# Recognition of EsxB by a helical minibinder

EsxB is an ESAT-6-like protein from the Mycobacteriaceae, a member of a family of small secreted helical proteins.

Target sequence: MAEMKTDAATLAQEAGNFERISGDLKTQIDQVESTAGSLQGQWRGAAGTAAQAAVVRFQEAANKQKQELDEISTNIRQAGVQYSRADEEQQQALSSQMGF

Starting binder sequence: ESEKEELRKKLIKALEVSEDAIDTFIESAKKLIEQSEKEGESKKQIELLKKVLSDNKAQKEYTKEAIKVLKKL

The two are predicted to dock like this:
């Protein structure tokens, strides 16, 4: 069966993809933070200090981005509720994320 | 020292995986911005998406810098 997707249905699909990919990014950021925590205080010398500083800059920027991603996710959910088909597509995307 | 080397390699790997996730995110953000502009979504929503896209490009640079410094140890 040929699938006809409206621009609104495509937007809902891309919004769902974006939310899923944002979650994956947050997971990878958390992994970096966890691994960096295991190394805290183990680096010495000027090179170790530089490495520690670079990781701290990564963490500070990542925390800001996690807040921004939460903001966008909230706005996407509000926009999705306003689309007549977005609720159905959003429910299907969530079901797929539950391990199917 | 061997334990510290293993943790350093783990951190480099985690940063590399994070960089790949950032690339995937940037591509998704561009597609969402494009569709949002086509559908006439609010300017405020599109502006937030563009800000997040820009900040993620900066995050990629911080990630690359951290990898470079760690590989020099």
């Amino acid at each position: 069966m040929a699938e006809m997707k409206t621009d609104a249905a495509t937007l809902a699909q891309e919004a769902g993809n974006f939310e899923r990919i944002s979650g994956d990014l947050k997971t990878q950021i958390d992994q970096v933070e966890s691994t960096a925590g295991s190394l805290q205080g183990q680096w010495r010398g000027a090179a170790g200090t530089a490495a520690q500083a670079a990781v701290v800059r990564f963490q500070e920027a990542a925390n800001k981005q996690k807040q921004e991603l939460d903001e966008i996710s909230t706005n996407i959910r509000q926009a999705g509720v306003q689309y007549s088909r977005a609720d159905e597509e959003q429910q299907q995307a969530l079901s797929s994320q539950m391990g199917f | 020292e061997s334990e510290k080397e293993e943790l350093r390699k783990k951190l480099i790997k985690a940063l590399e995986v994070s960089e790949d996730a950032i690339d995937t995110f940037i591509e998704s953000a561009k597609k969402l911005i494009e569709q949002s502009e086509k559908e006439g979504e609010s300017k405020k929503q599109i502006e937030l998406l563009k800000k997040v896209l820009s900040d993620n490009k900066a995050q990629k640079e911080y990630t690359k810098e951290a990898i470079k410094v760690l590989k020099k140890l």

The site ran along two target helices and the loop between them, which held Trp43. Nonpolar residues such as Phe18, Leu25, Val32, Leu39, Phe58 and Ile72 lay among polar ones such as Gln31, Thr35 and Glu68. The 73-residue binder set two helices against this surface.

All complexes were predicted, and all effects on binding were computed from them rather than measured. Each mutant was built from the running best, initially the starting design, and compared with it. Every swap was in the binder.

## 1. A14E, Q45Y, N56A

Ala14, in the binder's first helix, touched target Val32. In the second helix, Gln45 hydrogen-bonded to target Asn75, and Asn56 grazed target Leu25 and Gln65.

The combination was computed to be favorable and became the running best. Glu14 reached target Gln31 and hydrogen-bonded to Thr35, Tyr45 lay against target Ile76, and Ala56 made a backbone hydrogen bond to target Gln65. Both the polar pairing and the aromatic cover plausibly contributed.

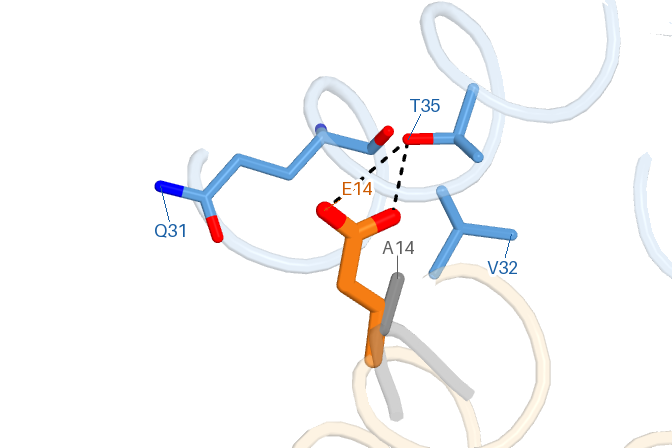
A14E near target Gln31, Val32 and Thr35, with the old side chain gray, the new one orange and target residues blue. Here and below, any dashes link polar atoms that lie close in one sampled model; a bond that most other predictions lack is treated as absent in the text.

## 2. E14R, A29V, L48E

Binder Glu14 engaged target Gln31 and Thr35, Ala29 met target Phe18, and Leu48 covered target Glu71, Ile72 and Asn75.

This mutant underperformed in silico. Arg14 hydrogen-bonded to both polar partners and Val29 kept its contact, but Glu48 hardly reached the target. Uncovering Ile72 and putting an acid near Glu71 was the likeliest cost.

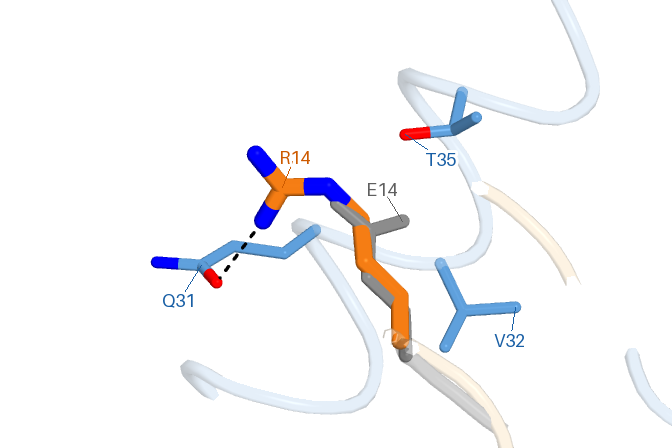
E14R beside target Gln31, Val32 and Thr35.

## 3. E14F, E39R, L73V

Besides Glu14, these swaps replaced binder Glu39, close to the like-charged target Asp7, and the terminal Leu73, which touched target Trp43, Ala47 and Ala51.

Predicted binding was essentially unchanged. Phe14 traded a hydrogen bond for contact with target Val32, Arg39 removed the charge conflict, and Val73 retained only target Ala47. Gains and losses may have cancelled.

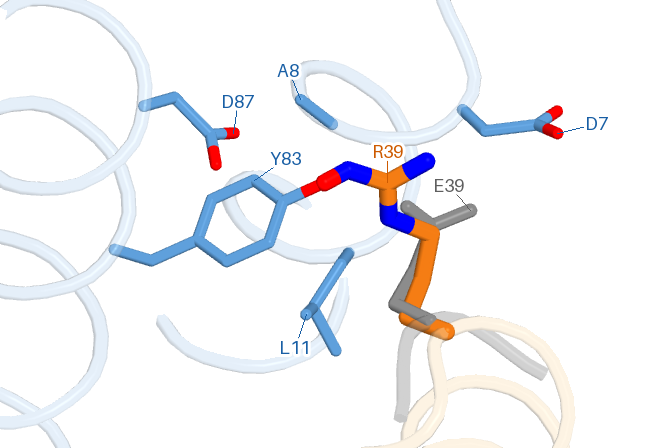
E39R with target Asp7, Ala8, Leu11, Tyr83 and Asp87.

## 4. L7K, E41S, L48F, V69E

Binder Leu7 touched target Ser38 and Leu39, and Glu41, in the connecting loop, touched target Leu11. Leu48 lay over target Ile72, and Val69 over target Ala50, Ala51 and Ala54.

The mutant was a better predicted binder and took over as the running best. Phe48 and Glu69 kept their predecessors' partners, Lys7 held target Leu39, and Ser41 largely withdrew. Phenylalanine may have covered Ile72 more fully, although the contacts singled out no swap.

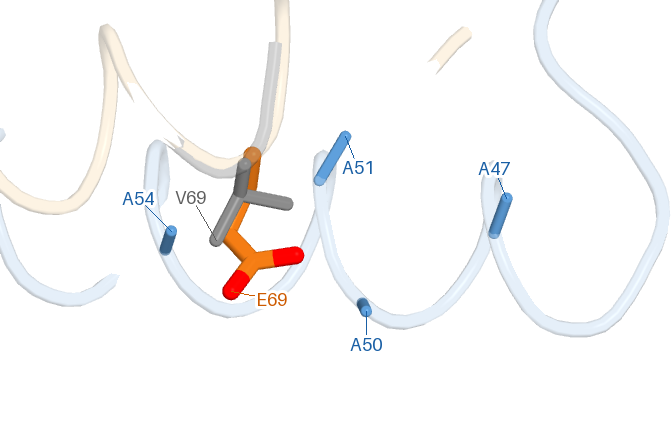
V69E facing target Ala47, Ala50, Ala51 and Ala54.

## 5. K10L, E14D, A21Q, A29E

Along the binder's first helix, Lys10 and Glu14 met target Thr35, Ala21 met target Leu25, and Ala29 met target Phe18.

Together the swaps were predicted to be harmless, but were not kept. Leu10 still touched Thr35 and Asp14 still hydrogen-bonded to it. Gln21 turned to target Gln28, while Glu29 only brushed Phe18. These positions seemed tolerant of varied chemistry.

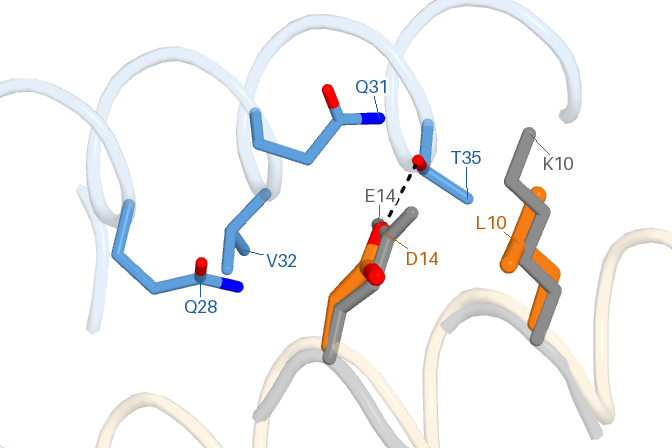
E14D and K10L near target Gln28, Gln31, Val32 and Thr35.

## 6. L32K, Y45H, L73N

Binder Leu32 rested on target Glu14, Ala15 and Phe18, Tyr45 on target Asn75, Ile76 and Ala79, and Leu73 on target Trp43, Ala47 and Ala51.

The change was computed to be unfavorable. Lys32 brought a charge beside Phe18 without pairing with the target's Glu14, His45 lost Ile76 and Ala79, and Asn73 kept only Ala47. Thinner hydrophobic cover probably explained the decline.

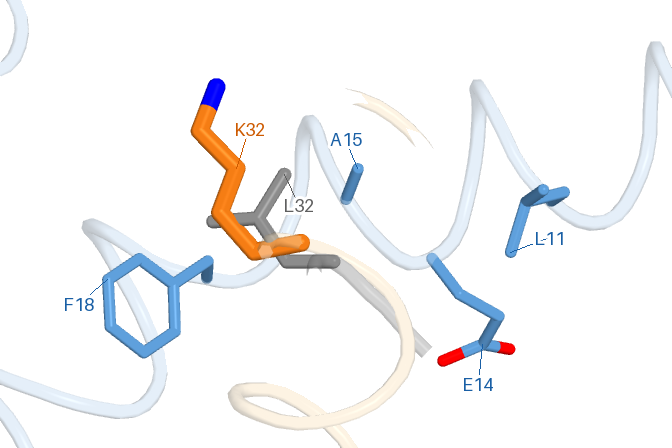
L32K among target Leu11, Glu14, Ala15 and Phe18.

## 7. K4W, L15A, F25E

Binder Lys4 touched target Gln42 and Trp43, and Leu15 touched target Val32 and Phe58. Phe25 nestled among target Phe18, Ile21, Ser22, Leu25, Leu69 and Ile72.

In silico, the mutant matched the running best without replacing it. Trp4 reached target Leu39, and Ala15 nearly lost contact. Glu25 stayed against Phe18 and Leu25 and hydrogen-bonded to Ser22, which may have offset the missing ring.

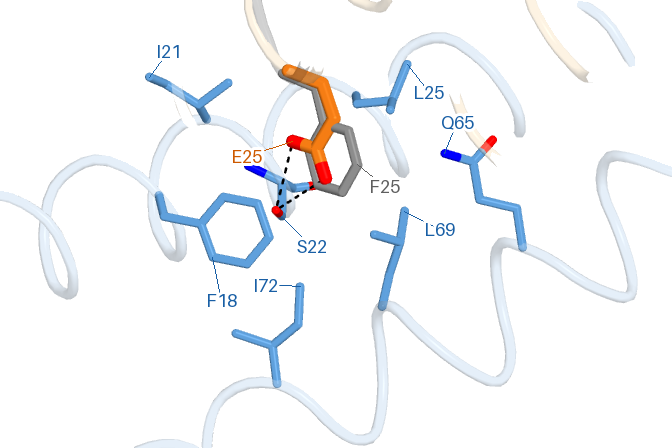
F25E amid target Phe18, Ile21, Ser22, Leu25, Gln65, Leu69 and Ile72.

## 8. K7E, K31Q, E39N, K51Q

Binder Lys7 touched target Leu39, Lys31 touched target Glu14, and Glu39 neighbored target Asp7. Lys51 formed a salt bridge with target Glu68.

The computed effect was neutral. Glu7 kept its contact and Asn39 relieved the like-charge pairing, while Gln31 and Gln51 scarcely reached the target. These charges either mattered little or balanced out.

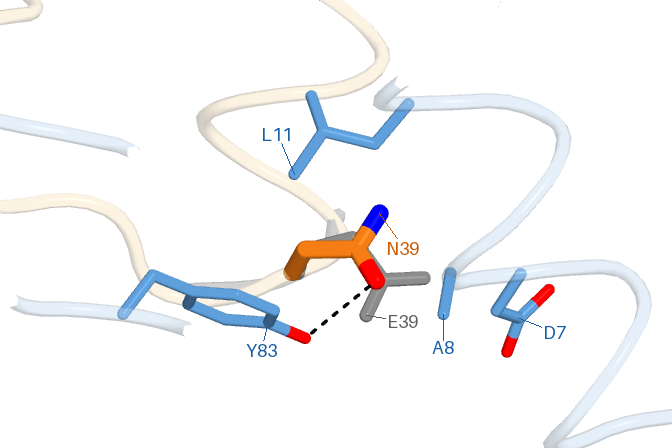
E39N near target Asp7, Ala8, Leu11 and Tyr83.

## 9. L11Y, F25A, E39D, V52I

Binder Leu11 fitted against target Thr35, Ala36 and Leu39, and Phe25 filled the patch around target Leu25. Glu39 faced target Asp7, and Val52 touched target Glu68.

A poorer predicted binder resulted. Tyr11 spread to target Val32, Trp43 and Val55, Ile52 reached target Phe18 and Ile72, and Asp39 preserved the charge conflict. Ala25, however, left its patch almost empty, a loss the added contacts apparently could not repay.

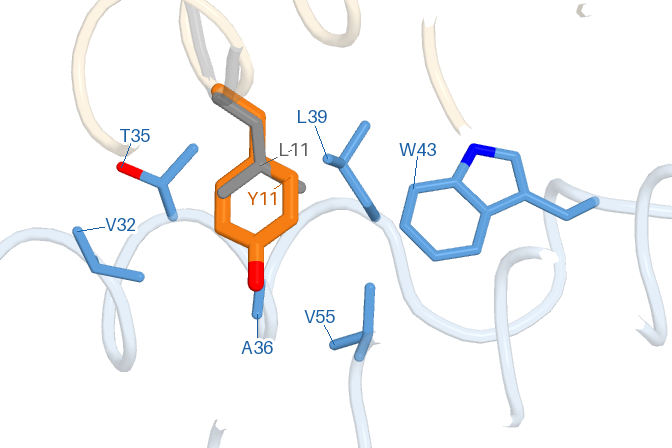
L11Y with target Val32, Thr35, Ala36, Leu39, Trp43 and Val55.

## 10. V17I, F25M, A56E, E69F

Binder Val17 touched target Gln28, and Phe25 occupied the Leu25 patch. Ala56 skimmed target Gln65, and Glu69 lay over the target's alanines.

The mutant performed on a par with the running best in silico. Met25 kept all the ring's partners except target Ile72, so a flexible hydrophobe seemed an adequate substitute. Ile17 and Phe69 preserved the old contacts, and Glu56 made only glancing ones.

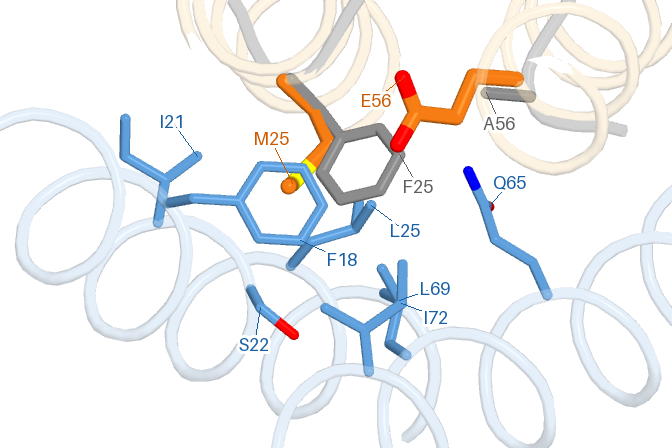
F25M and A56E with target Phe18, Ile21, Ser22, Leu25, Gln65, Leu69 and Ile72.

## 11. F25D, S28W, L32I, Q35V

Binder Phe25, Ser28 and Leu32 converged on target Phe18, while Gln35 touched target Thr10 and Leu11.

These swaps were predicted to be harmful. Asp25 left the nonpolar patch for a hydrogen bond to target Gln65, Ile32 lost target Ala15 and Phe18, and Val35 made little contact. Trp28 reached target Phe18, Ile21 and Ile72, but apparently could not compensate for its shorter or differently branched neighbors.

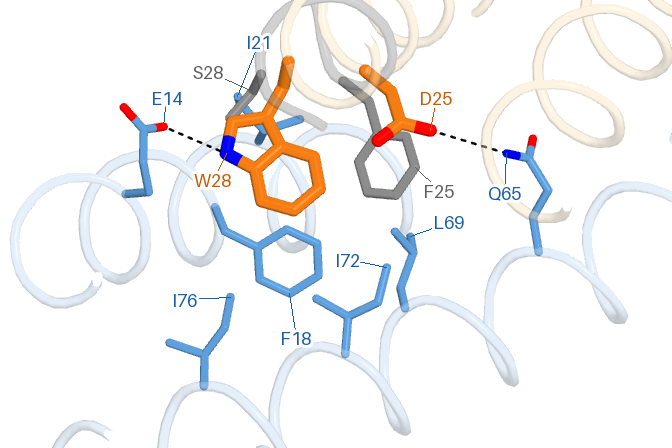
F25D and S28W with target Glu14, Phe18, Ile21, Gln65, Leu69, Ile72 and Ile76.

## 12. Q35L, E39A, Q59T, Y62A

Binder Gln35 and Glu39 flanked target Leu11. In the second helix, Gln59 hydrogen-bonded to the backbone of target Ala62, and Tyr62 touched target Arg57 and Ala61.

Computed binding held level. Leu35 added target Glu14, and Ala39 mostly withdrew. Thr59 found hydrogen bonds to target Ala61 and Gln65, while binder Ala62 met target Phe58. The tyrosine ring appeared dispensable.

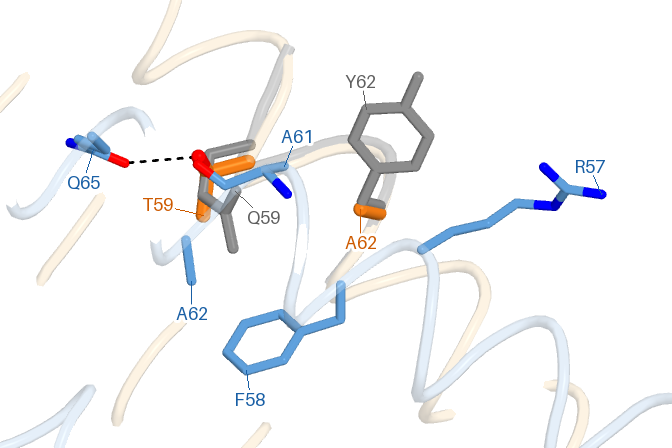
Q59T and Y62A opposite target Arg57, Phe58, Ala61, Ala62 and Gln65.

## 13. K10F, E14L, E69Q

Binder Lys10 touched target Thr35, Glu14 hydrogen-bonded to target Gln31 and Thr35, and Glu69 covered the target's alanines.

The prediction showed no clear difference. Phe10 made little contact, Gln69 kept the same partners, and Leu14 lay against target Gln31, Val32 and Thr35. Nonpolar contact could seemingly stand in for the hydrogen bonds.

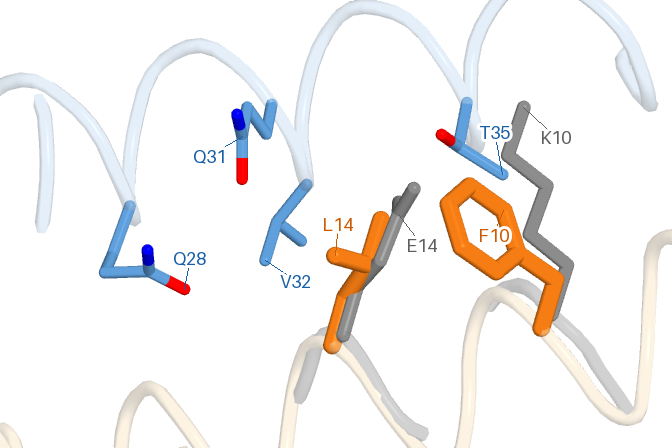
E14L and K10F beside target Gln28, Gln31, Val32 and Thr35.

## 14. L11E, A21V, L49F, A56G

Binder Leu11 sat against target Thr35, Ala36 and Leu39, and Ala21 against target Leu25. Leu49 and Ala56 lightly touched target Phe18 and Gln65, respectively.

The mutant was a far poorer predicted binder, and its pose changed. Glu11 now met distant target Ile72 and Asn75, Phe49 met target Ala51, and Val21 and Gly56 had no stable partners. A charge at a nonpolar anchor may have dislodged the binder, and glycine may have weakened its helix.

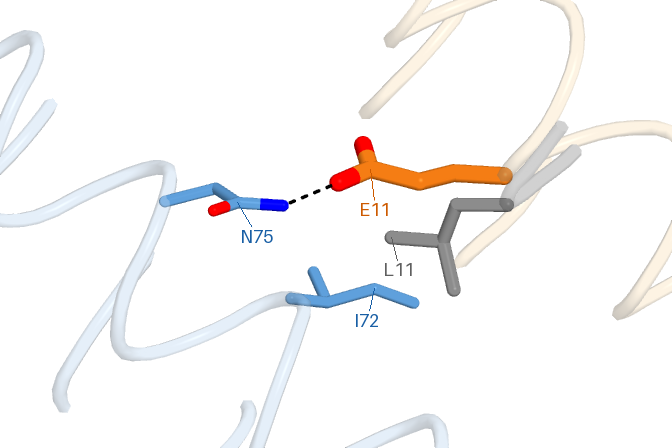
L11E near target Ile72 and Asn75, with the old binder laid onto the new pose.

## 15. L15V, S18R, D55H, T63F

Binder Leu15 and Thr63 both touched target Phe58. Ser18 sat just short of target Leu25, Gln28, Ile29 and Val32, and Asp55 lay near the like-charged target Glu68.

This set was computed to be strongly unfavorable. Arg18 pressed against Gln28, Ile29 and Val32, Val15 lost Val32, Phe63 stayed on Phe58, and His55 hydrogen-bonded to Glu68. Since alanine had been tolerated at position 15, crowding by Arg18 or Phe63 was the more plausible cause.

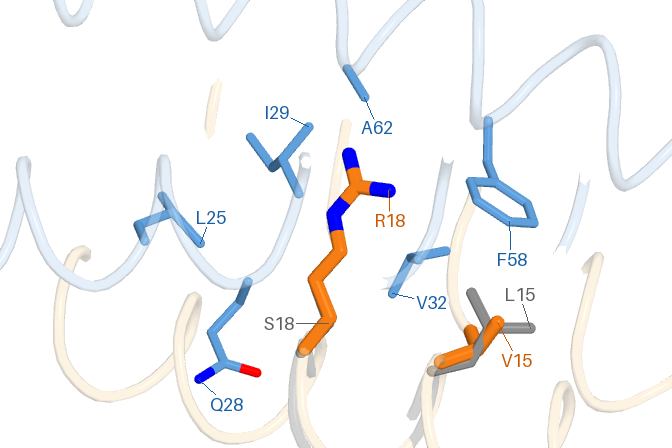
S18R and L15V with target Leu25, Gln28, Ile29, Val32, Phe58 and Ala62.

## 16. S18P, K51M, A56V

Binder Ser18 lay mid-helix near target Val32, Lys51 paired with target Glu68, and Ala56 skimmed target Gln65.

In silico, the mutant underperformed. Pro18 touched target Gln28 and Val32, Met51 met Glu68 without a salt bridge, and Val56 met Gln65. That bridge had been lost harmlessly before, so suspicion fell mainly on proline, which disrupts helical hydrogen bonding.

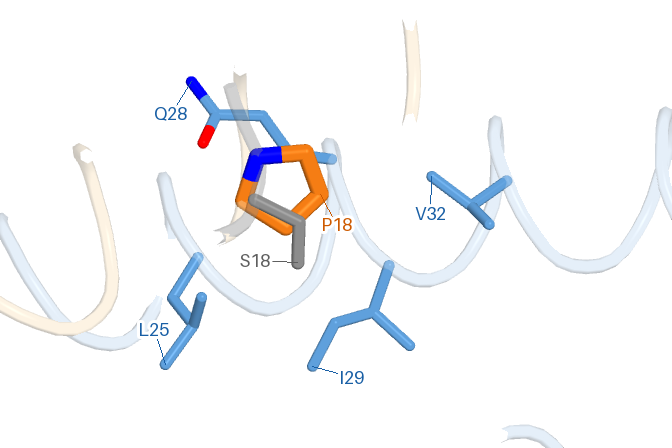
S18P facing target Leu25, Gln28, Ile29 and Val32.

## 17. K4F, Y62A, L73I

Binder Lys4 and Leu73 flanked target Trp43, and Tyr62 touched target Arg57 and Ala61.

The swaps were predicted to be helpful and were carried forward. Phe4 spanned target Leu39, Gln42 and Trp43, Ile73 added target Gly48 to the leucine's contacts, and binder Ala62 met target Phe58. Y62A had already appeared in a neutral mutant, so better nonpolar enclosure of Trp43 was a reasonable, though unproven, explanation.

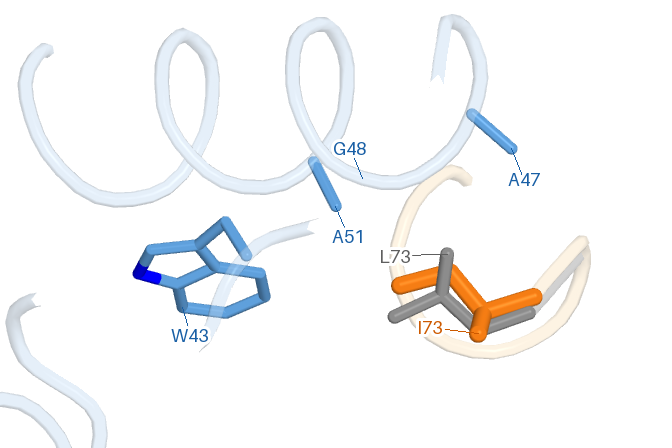
L73I against target Trp43, Ala47, Gly48 and Ala51.

## 18. A21Y, F25H, K38R

Binder Ala21 and Phe25 shared target Leu25, while Lys38 had no persistent partner.

Predicted binding stayed about the same, and the swaps were not kept. Tyr21 extended to target Asp24 and Gln28, and Arg38 remained unengaged. His25 lost target Leu69 and Ile72 but hydrogen-bonded to Ser22, perhaps an even trade.

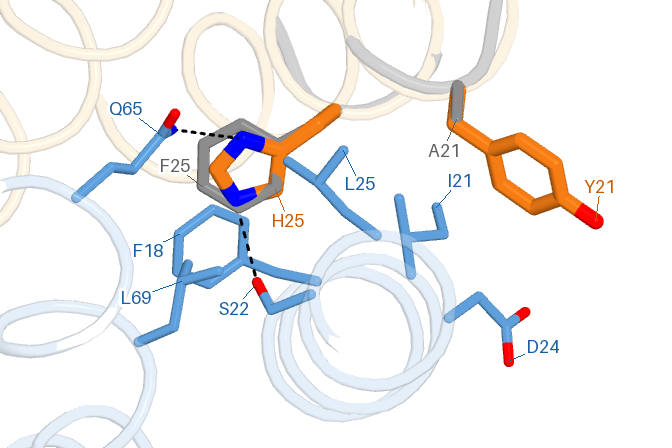
F25H and A21Y with target Phe18, Ile21, Ser22, Asp24, Leu25, Gln65 and Leu69.

## The resulting design

Mutant 17 was the best overall, with a confidently modelled interface and far better predicted binding than the start. It carried K4F, L7K, A14E, E41S, Q45Y, L48F, N56A, Y62A, V69E and L73I.

Final binder sequence: ESEFEEKRKKLIKELEVSEDAIDTFIESAKKLIEQSEKEGSSKKYIEFLKKVLSDAKAQKEATKEAIKELKKI

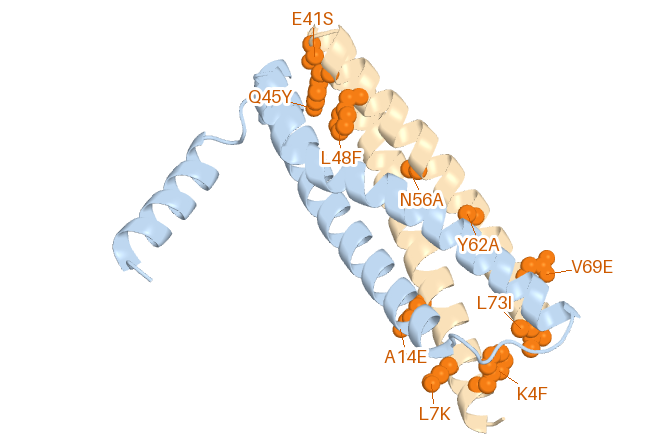
The final complex, with the target pale blue, the binder pale orange and side chains that differ from the start as orange spheres.

## What the predictions favored

The predictions favored nonpolar cover along the whole site, though grouped swaps left individual contributions uncertain. Binder Phe4 and Ile73 enclosed target Trp43, binder Leu11 met target Leu39, and binder Leu32 met target Phe18. Aromatic residues at binder positions 45 and 48 suited target Ile76 and Ile72.

Binder position 25 appeared to need enough reach to touch target Phe18 and Leu25. Phenylalanine, methionine, histidine and even glutamate served, whereas alanine and aspartate occurred only in poorer mutants. Binder positions 10, 14, 39 and 69 accepted varied chemistry, and position 62 could be small.

The predictions argued against an acid at binder position 11 or 48, against replacing binder Leu32, and against arginine or proline in place of the small binder Ser18. Extra contacts seemed to offer little when they came with crowding, a disturbed helix or an uncovered hydrophobic patch.